Target, the DUF3077 domain-containing protein from Pseudomonas: MFKVTPNPLIVNSYETFSSVSALLLDLSEALTGKQRDVALAIHQLSELGVLLVDKLMEREADQGL

Starting design, an antibody Fv with a heavy and a light chain: VH: EVQLVESGGGLVQPGGSLRLSCAASGLTVSSSPMSWVRQAPGKGLEWVSVFRKSGKTNNADSVKGRFTISRDNSKNTLYLQMNSLRAEDTAVYYCAREGDFSAMDVWGQGTTVTVSS VL: DIQMTQSPSSLSASVGDRVTITCRASQSIYRRLNWYQQKPGKAPKLLIYAATRLQSGVPSRFSGSGSGTDFTLTISSLQPEDFAIYYCQEHDLGSGTTTFGPGTKVDIK

Folding the sequences together gives this model.
Amino acid sequence: MFKVTPNPLIVNSYETFSSVSALLLDLSEALTGKQRDVALAIHQLSELGVLLVDKLMEREADQGL
Amino acid sequence: EVQLVESGGGLVQPGGSLRLSCAASGLTVSSSPMSWVRQAPGKGLEWVSVFRKSGKTNNADSVKGRFTISRDNSKNTLYLQMNSLRAEDTAVYYCAREGDFSAMDVWGQGTTVTVSS
Amino acid sequence: DIQMTQSPSSLSASVGDRVTITCRASQSIYRRLNWYQQKPGKAPKLLIYAATRLQSGVPSRFSGSGSGTDFTLTISSLQPEDFAIYYCQEHDLGSGTTTFGPGTKVDIK
């Protein structure tokens, strides 16, 4: 938790994308071939989600405390 | 090629002033947050100040009221004005660019400030 | 401010060993944890950002894991050039301040 309490929707989104990313990376280690490629692609999309939400957190903090 | 070059370090007496410069090439100082980080001899890394992309600045408590970070976009240069210098400010001073997740992905090689009576 | 600790403060290991360094934050920083390597006389170098992402140009033997408050940097097979001090770092968006961990010194036997 930040010293400043961030928007719960942003926090939940952050945690959701982070969890999906971690799960897909773990799943990919048990897969091969095209199935592994798809899992890694979803992992990368989830990582983009984490980045985008982090940018939202940064923007919200920059506009106010 | 992306590069940050610090300059302006030297020997100064307690209570004195010094201005550090960080000249950037291959990157634009206004396009991302820029920080100063220092390291006292034999010690760890200590963040000093940041010039945020928005133009807001933040200082570490240890330098609040004494140090001022500034930026000159036309010269693509970051500055650190250090006033009321103390012995504990003796350190190598690095400038760094902050990327995603506030990660400092570009560092200069540092400039040394020695505060000694 | 957020307090950051690192464990161990120093270690010695042989070439080829698996090395694990831990960083802990006093409150959740989500995945906003970055790792740096600093060799004697050199500026720090970014290794891992966002807890798990390998910076471009960093050897794949380096990896990061964790989220929330507990984070780990792993060197899967220690090399002679990995003699360095390793720092974790966070940035608190609320206060606008940045904190580095105290560092972990890795010596090669």

Residues are numbered sequentially along each chain, so the numbers may differ from standard antibody schemes. The structures and the outcomes here are both computed, from predicted complexes judged at the binding interface; nothing is measured, and whether any design really binds is unknown.

The site is mostly helical and rich in acid. In the starting model, target residues Glu47, Asp54 and Asp62 form salt bridges with arginines of the binder: light Arg31 and Arg53 with Glu47, light Arg32 with Asp54, heavy Arg52 with Asp62. Heavy Ser54 and Lys56 also hydrogen-bond at Asp62, Lys56 to its backbone. Between the acids lies a greasy surface. Heavy Phe101 rests against Val50, Leu51 and Asp54, light Tyr30 against Val11, Tyr14 and Met57, and light Leu93 against Met57 and Glu58. Heavy Asp100 pairs with the target's one basic contact, Lys55.

Each trial edits the working design, which at first is the starting design. An edit is carried forward only if its trial ranks higher.

## Trial 1: light Arg31Leu, Arg32Lys

Both edits fall in CDR-L1. Together they are expected to reduce affinity by a large margin, and the working design stays as it is. Arg31 lies along Tyr14 and Val50 while pairing with Glu47; Arg32 pairs with Asp54. The model cannot place either replacement reliably, so the new contacts are unknown. Leucine has no charge to offer Glu47, which probably contributes, but the pair is not separated here.

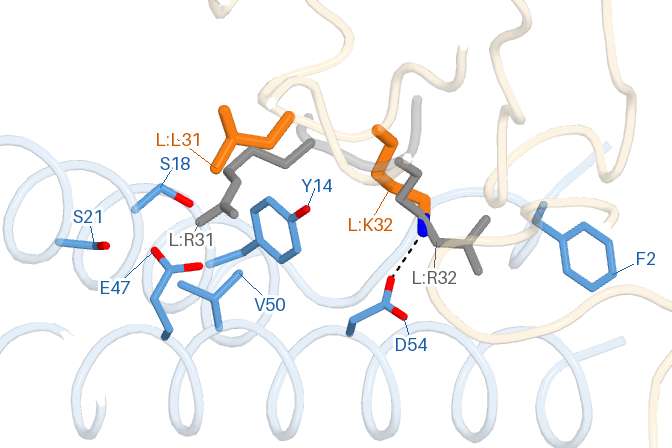
Light Arg31Leu and Arg32Lys, old side chains in gray and new ones in orange, near target residues Tyr14, Glu47, Val50 and Asp54 in blue. In every panel, a dashed line is a polar contact in that particular model; a bond that most other predictions lack is treated as absent in the text.

## Trial 2: heavy Pro33Gly, light Arg32Gln

One edit is in CDR-H1, the other in CDR-L1. The calculation strongly disfavors the pair, and neither is kept. Pro33 has only a marginal contact with Glu58, whereas Arg32 holds a salt bridge with Asp54. Neither new residue has a dependable modelled position. Glutamine is polar but uncharged, so it cannot replace that salt bridge, a likely part of the loss.

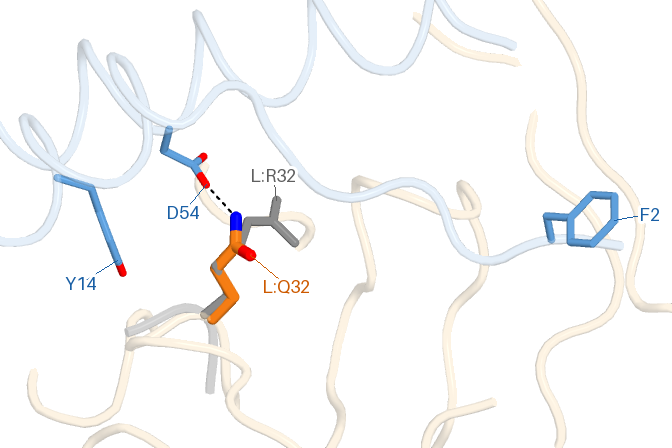
Light Arg32Gln beside target residues Phe2, Tyr14 and Asp54.

## Trial 3: heavy Arg52Lys, Ser54Tyr

These neighbors in CDR-H2 both face Asp62. With the two edits the design ranks lower, a plain loss, and the working design is unchanged. Arg52 gives up its salt bridge: Lys52 only grazes Asp62, despite keeping the positive charge. Ser54 gives up its hydrogen bond, and Tyr54 finds no lasting contact with the target. The weaker hold on Asp62 probably explains the result, though the shares of the two edits cannot be told apart.

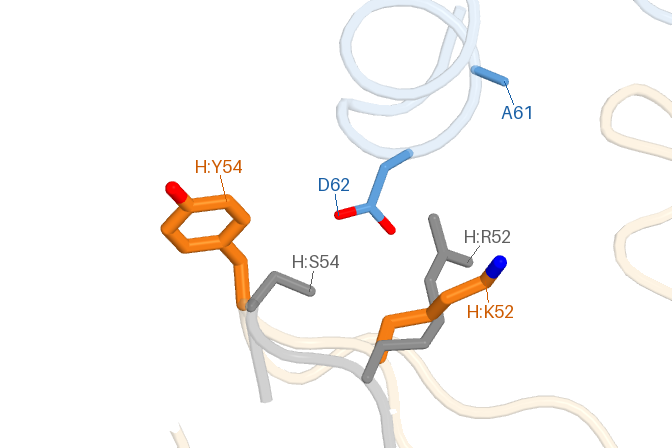
Heavy Arg52Lys and Ser54Tyr near target residues Ala61 and Asp62.

## Trial 4: heavy Arg52His, light Arg32His

Here an arginine on each chain becomes histidine, one in CDR-H2 and one in CDR-L1. Predicted affinity falls steeply, and the working design keeps both arginines. They pair with Asp62 and Asp54 respectively. Where the histidines would settle is not resolved. Histidine is shorter than arginine and mostly neutral near neutral pH, so it is probably a poor stand-in at an acidic site.

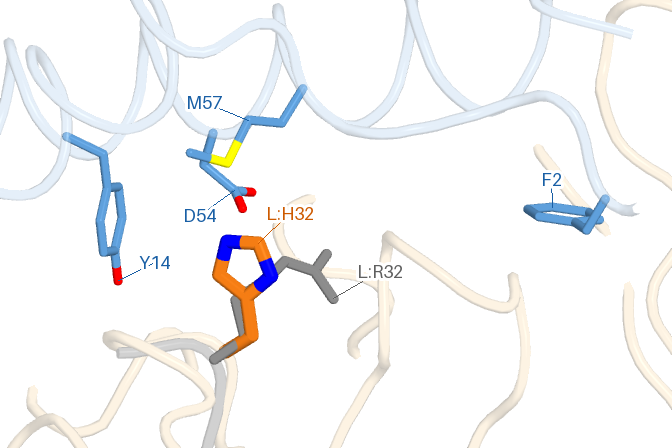
Light Arg32His with target residues Tyr14, Asp54 and Met57.

## Trial 5: heavy Phe101Glu, light Arg53Asp

The edits put an acid in CDR-H3 and another in CDR-L2. This combination ranks far lower and is dropped. Phe101 covers Val50, Leu51 and Asp54; Arg53 pairs with Glu47. No trustworthy placement emerges for Glu101 or Asp53. Both bring negative charge towards target acids, so repulsion is a reasonable inference, shared between the two edits.

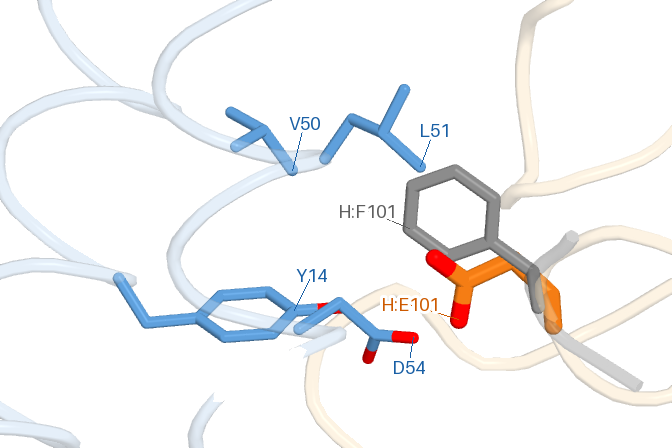
Heavy Phe101Glu, with the variant laid onto the earlier design's pose, around target residues Tyr14, Val50, Leu51 and Asp54.

## Trial 6: light Arg32His, Arg53His

Two light-chain arginines become histidine, in CDR-L1 and CDR-L2. The calculation disfavors the change heavily, so the working design carries on without it. Arg32 pairs with Asp54 and Arg53 with Glu47, and the model gives no firm position for either histidine. As both arginines serve acidic partners, the loss of dependable positive charge may be the cause, without showing which position matters more.

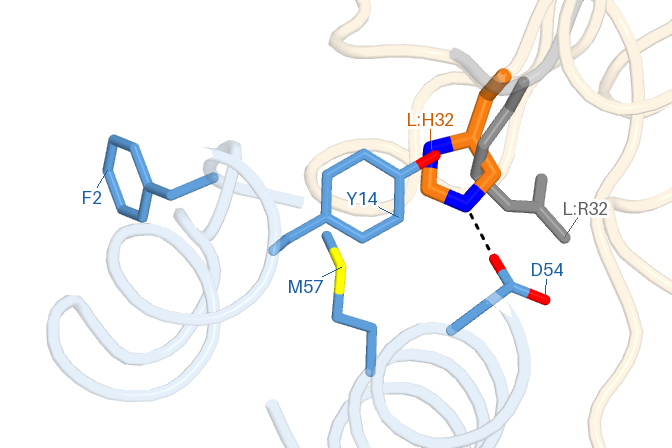
Light Arg32His with target residues Phe2, Tyr14, Asp54 and Met57.

## Trial 7: light Ile29Val, Thr52Ile

Ile29 is in CDR-L1 and Thr52 in CDR-L2. The pair is expected to enhance affinity, a plain gain, and both edits enter the working design. Position 29 has no lasting target contact before or after. At position 52, threonine makes only slight contact with Glu47, while isoleucine lies against it. The larger side chain may cover more of Glu47, but since the edits come together, the credit is not proven to be Ile52's.

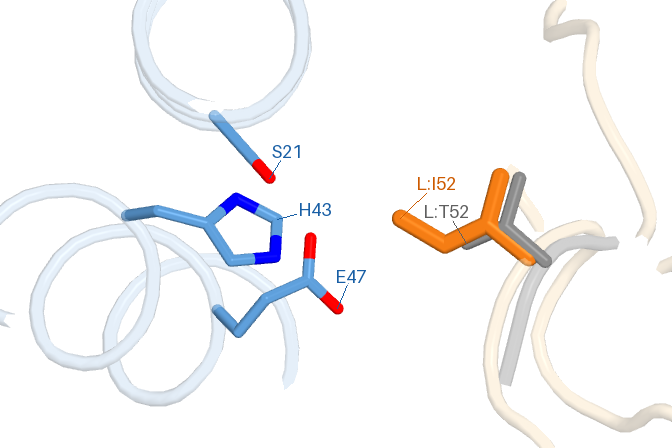
Light Thr52Ile with target residues Ser21, His43 and Glu47.

## Trial 8: heavy Val29Phe, light Asp92Asn

One edit enlarges a residue in CDR-H1, and the other removes a charge in CDR-L3. Predicted affinity is about level with that of the working design, which stays as it is. Neither position has a lasting target contact, before or after. That fits a neutral result, although opposing small effects could also cancel out.

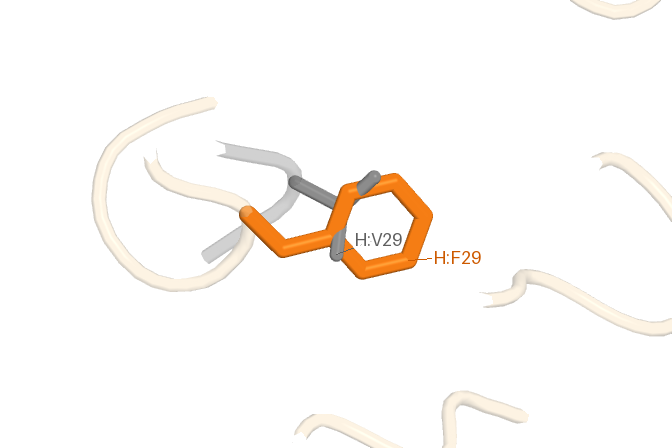
Heavy Val29Phe, where no target residue is close enough to be drawn.

## Trial 9: heavy Ser54Phe, Lys56Ser

Both edits lie in CDR-H2. Made together, they send the design far down the ranking and are not retained. In the current working design, Ser54 has only a slight contact with Asp62, while Lys56 hydrogen-bonds to that residue's backbone. The new side chains have no reliable modelled placement. Serine is much shorter than lysine and uncharged, so a weakened hold on Asp62 is plausible, but bulky Phe54 may also contribute.

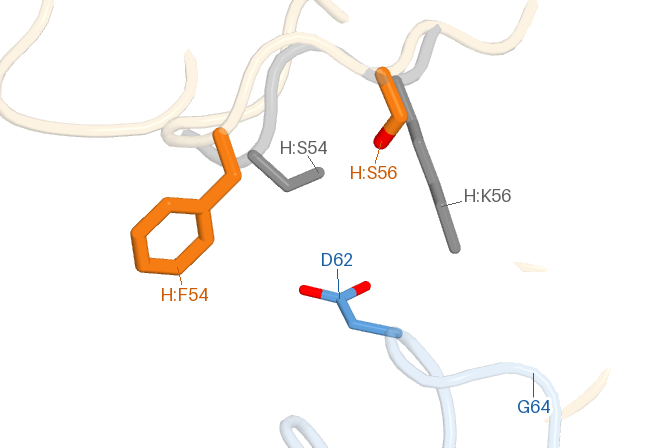
Heavy Ser54Phe and Lys56Ser, with the variant laid onto the earlier design's pose, near target residues Asp62 and Gly64.

## Trial 10: heavy Arg52Ser, Phe101Leu

A charged residue in CDR-H2 and an aromatic one in CDR-H3 are both made smaller. The calculation disfavors this by a wide margin; the working design keeps Arg52 and Phe101. The first holds Asp62 by a salt bridge, and the second covers Val50, Leu51 and Asp54. Neither replacement can be positioned with confidence. Serine certainly cannot form the salt bridge; leucine remains hydrophobic but lacks the aromatic ring, and its own effect stays open.

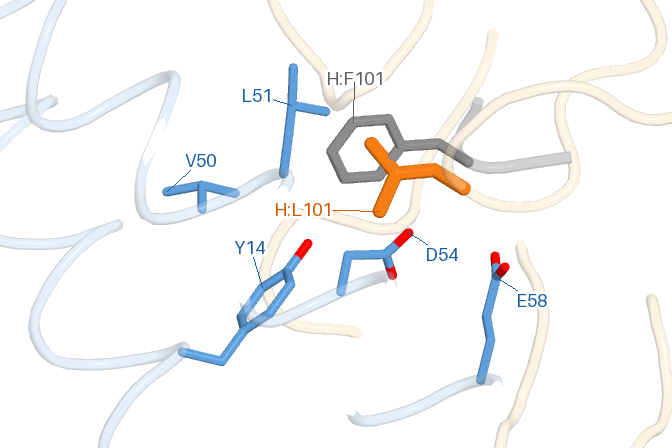
Heavy Phe101Leu among target residues Val50, Leu51, Asp54 and Glu58.

## Trial 11: heavy Arg52His, Lys56Tyr

Two basic residues of CDR-H2 are replaced by aromatic ones. A large drop in affinity is predicted, and neither edit goes forward. Arg52 makes a salt bridge with Asp62, and Lys56 a hydrogen bond to the same residue's backbone. The modelled positions of His52 and Tyr56 are too uncertain to interpret. Losing positive charge beside Asp62 is the likeliest reason, with the two edits inseparable.

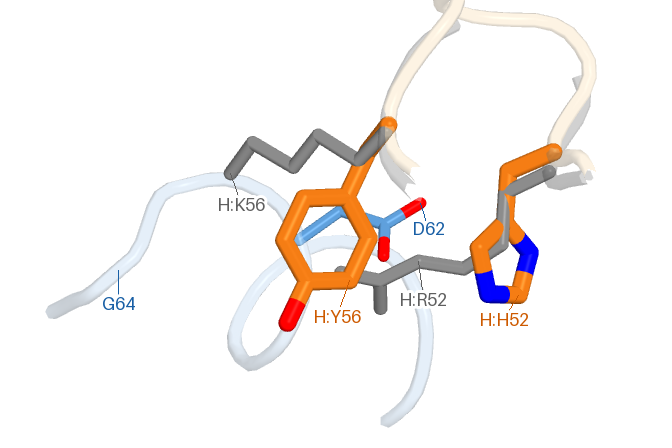
Heavy Arg52His and Lys56Tyr, with the variant laid onto the earlier design's pose, near target residues Asp62 and Gly64.

## Trial 12: heavy Val29Phe, light Gly94Tyr

Val29Phe returns in CDR-H1, now beside a new edit in CDR-L3. The design ranks higher, again a plain gain, and both edits join the working design. Phe29 still has no lasting target contact. Gly94 has none either, but Tyr94 lies against Val4, Pro6, Met57 and Ala61 and hydrogen-bonds to Glu60. A large aromatic side chain with a polar hydroxyl suits such a mixed surface. Tyr94 is therefore the likelier source of the gain, especially as Phe29 made no clear difference alongside Asp92Asn.

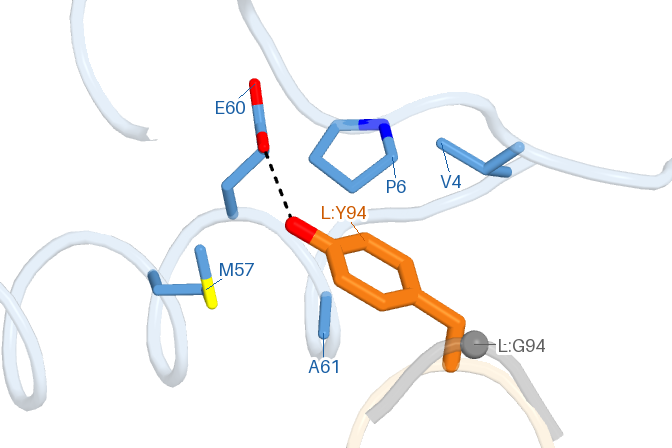
Light Gly94Tyr with target residues Val4, Pro6, Met57, Glu60 and Ala61.

## Trial 13: heavy Phe101Met, light Leu93Asp

The edits fall in the third loops of the two chains. Together they are expected to reduce affinity severely, and the working design is left alone. Met101 keeps Asp54 and gains Tyr14 but loses Val50 and Leu51. Asp93 trades Met57 for Ala61 and stays against Glu58, where two negative charges probably repel. New contacts elsewhere, including a hydrogen bond from heavy Ser54 to Asp62, do not make up for this.

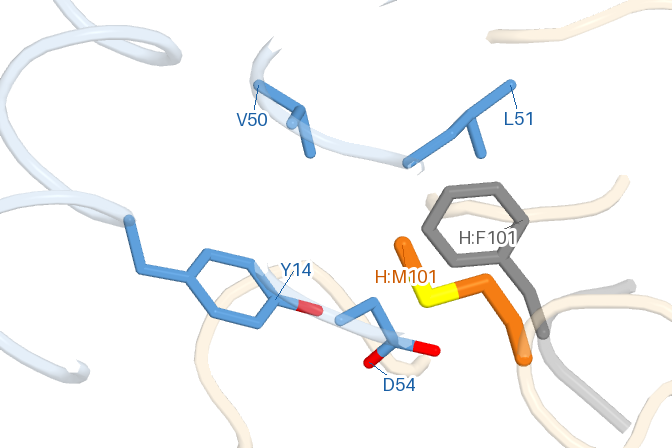
Heavy Phe101Met with target residues Tyr14, Val50, Leu51 and Asp54.

## Trial 14: heavy Arg52Gln, light Arg31Leu

Each chain loses an arginine, in CDR-H2 and CDR-L1. The variant ranks far lower, so both arginines stay. Arg52 pairs with Asp62. Arg31 pairs with Glu47 and also lies along Tyr14, Ser18 and Val50. The model leaves both replacements without a settled position. Neither glutamine nor leucine carries the charge needed for these salt bridges, a probable cause of the loss.

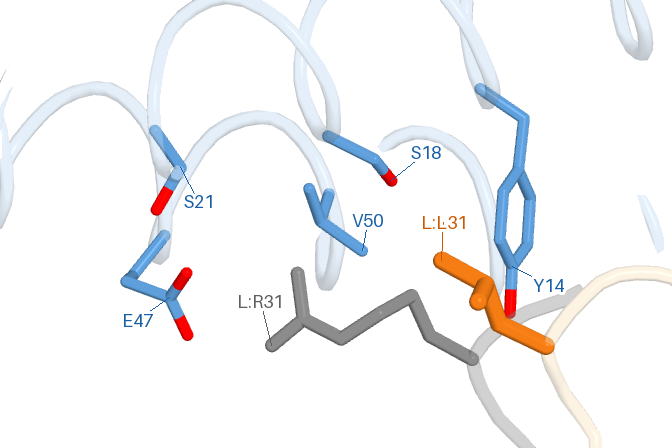
Light Arg31Leu with target residues Tyr14, Ser18, Glu47 and Val50.

## Trial 15: light Tyr30Ile, Arg32Lys

These two edits are in CDR-L1. The calculation disfavors them strongly, and the working design is unchanged. Ile30 keeps Tyr14 but loses Val11 and Met57, as expected of a smaller side chain without a ring. Lys32 keeps the salt bridge with Asp54 but not the closer packing against it. Nearby, Arg31 loses Val50, while Arg53 gains a hydrogen bond to the backbone of Glu47. How much each edit costs remains unclear.

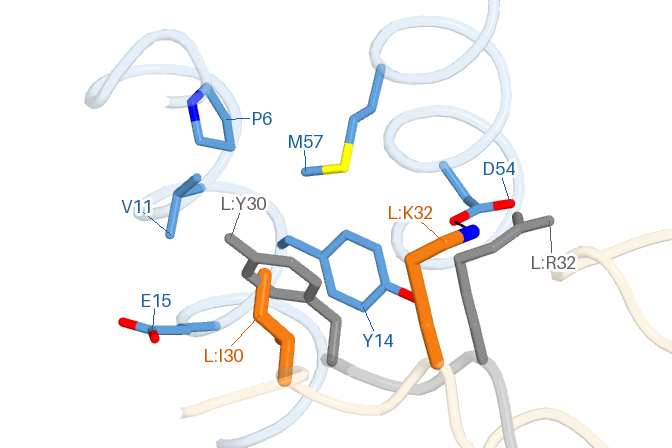
Light Tyr30Ile and Arg32Lys with target residues Val11, Tyr14, Asp54 and Met57.

## Trial 16: light Arg31Ile, Arg32Lys

Both edits are again in CDR-L1. A large loss of affinity is predicted, and neither is adopted. Ile31 keeps only Tyr14, losing Ser18, Val50 and the salt bridge with Glu47, which an uncharged side chain cannot form. Lys32 still pairs with Asp54 and now meets Tyr14. Around them, Tyr30 loses Tyr14 and Met57, and Ile52 loses Glu47. A new hydrogen bond from the backbone of heavy Phe101 to Asp54 does not offset these losses.

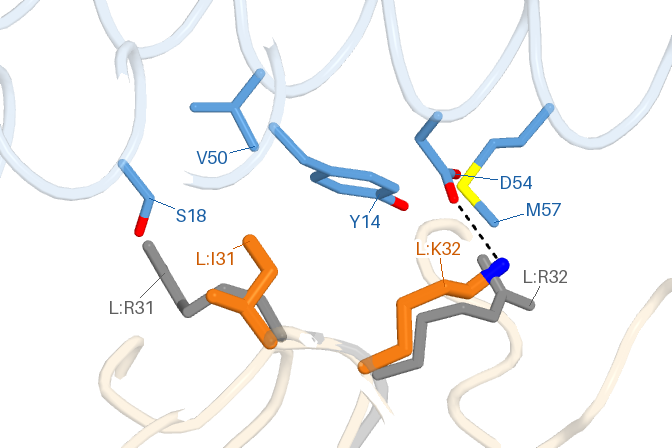
Light Arg31Ile and Arg32Lys, with the old binder laid onto the new pose, near target residues Tyr14, Ser18, Val50 and Asp54.

## The final design

The best design overall is the working design set in trial 12. It carries heavy Val29Phe and light Ile29Val, Thr52Ile and Gly94Tyr, and it ranks far higher than the starting design in the calculation.

Final design: VH: EVQLVESGGGLVQPGGSLRLSCAASGLTFSSSPMSWVRQAPGKGLEWVSVFRKSGKTNNADSVKGRFTISRDNSKNTLYLQMNSLRAEDTAVYYCAREGDFSAMDVWGQGTTVTVSS VL: DIQMTQSPSSLSASVGDRVTITCRASQSVYRRLNWYQQKPGKAPKLLIYAAIRLQSGVPSRFSGSGSGTDFTLTISSLQPEDFAIYYCQEHDLYSGTTTFGPGTKVDIK

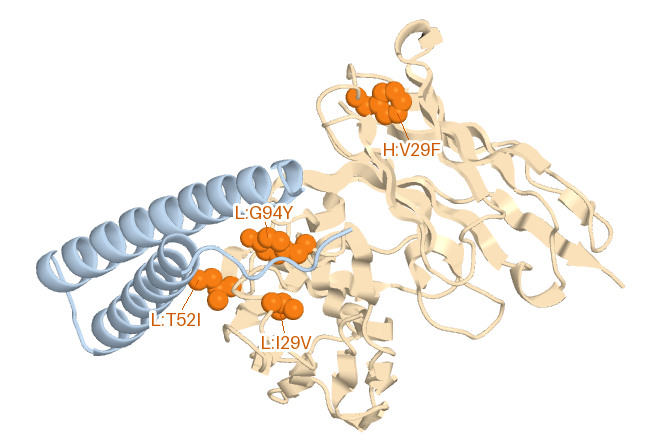
The whole final complex, with the target in pale blue, the binder in pale orange and the side chains that differ from the start as orange spheres.

## What this target wants from a binder

The predictions favor positive charge facing the target's acids. Heavy Arg52 serves Asp62, and Lys, His, Ser and Gln all appear there in losing trials. Light Arg31 serves Glu47 and also lies along Tyr14, Ser18 and Val50; Leu and Ile lose with it. Light Arg53 also serves Glu47, and Asp and His fare badly. At light position 32, Gln, His and Lys all lose, even though Lys can keep the salt bridge with Asp54, so charge alone may not be enough. Heavy Lys56, which holds the backbone of Asp62, is likewise best left in place over Ser or Tyr. Every one of these edits came with a partner, so the cost of each is uncertain.

The greasy patch favors broad hydrophobic side chains. Heavy Phe101 suits Val50 and Leu51 better than Glu, Leu or Met appear to, light Tyr30 looks preferable to Ile beside Val11 and Met57, and light Leu93 to Asp beside Met57 and Glu58. These comparisons, too, come from paired edits.

The gains come with added reach at the edges: isoleucine at light 52 against Glu47, and above all tyrosine at light 94, which meets Val4, Pro6, Met57 and Ala61 and hydrogen-bonds to Glu60. Heavy position 29 makes no lasting contact and seems to matter little.

The predictions advise against adding acids near Glu47, Asp54 or Glu58, and against trading the arginines for neutral side chains. Large aromatics at heavy 54 are also doubtful, since Tyr and Phe both appear there only in losing pairs. Heavy Asp100, which pairs with Lys55, is never varied, so its importance remains untested.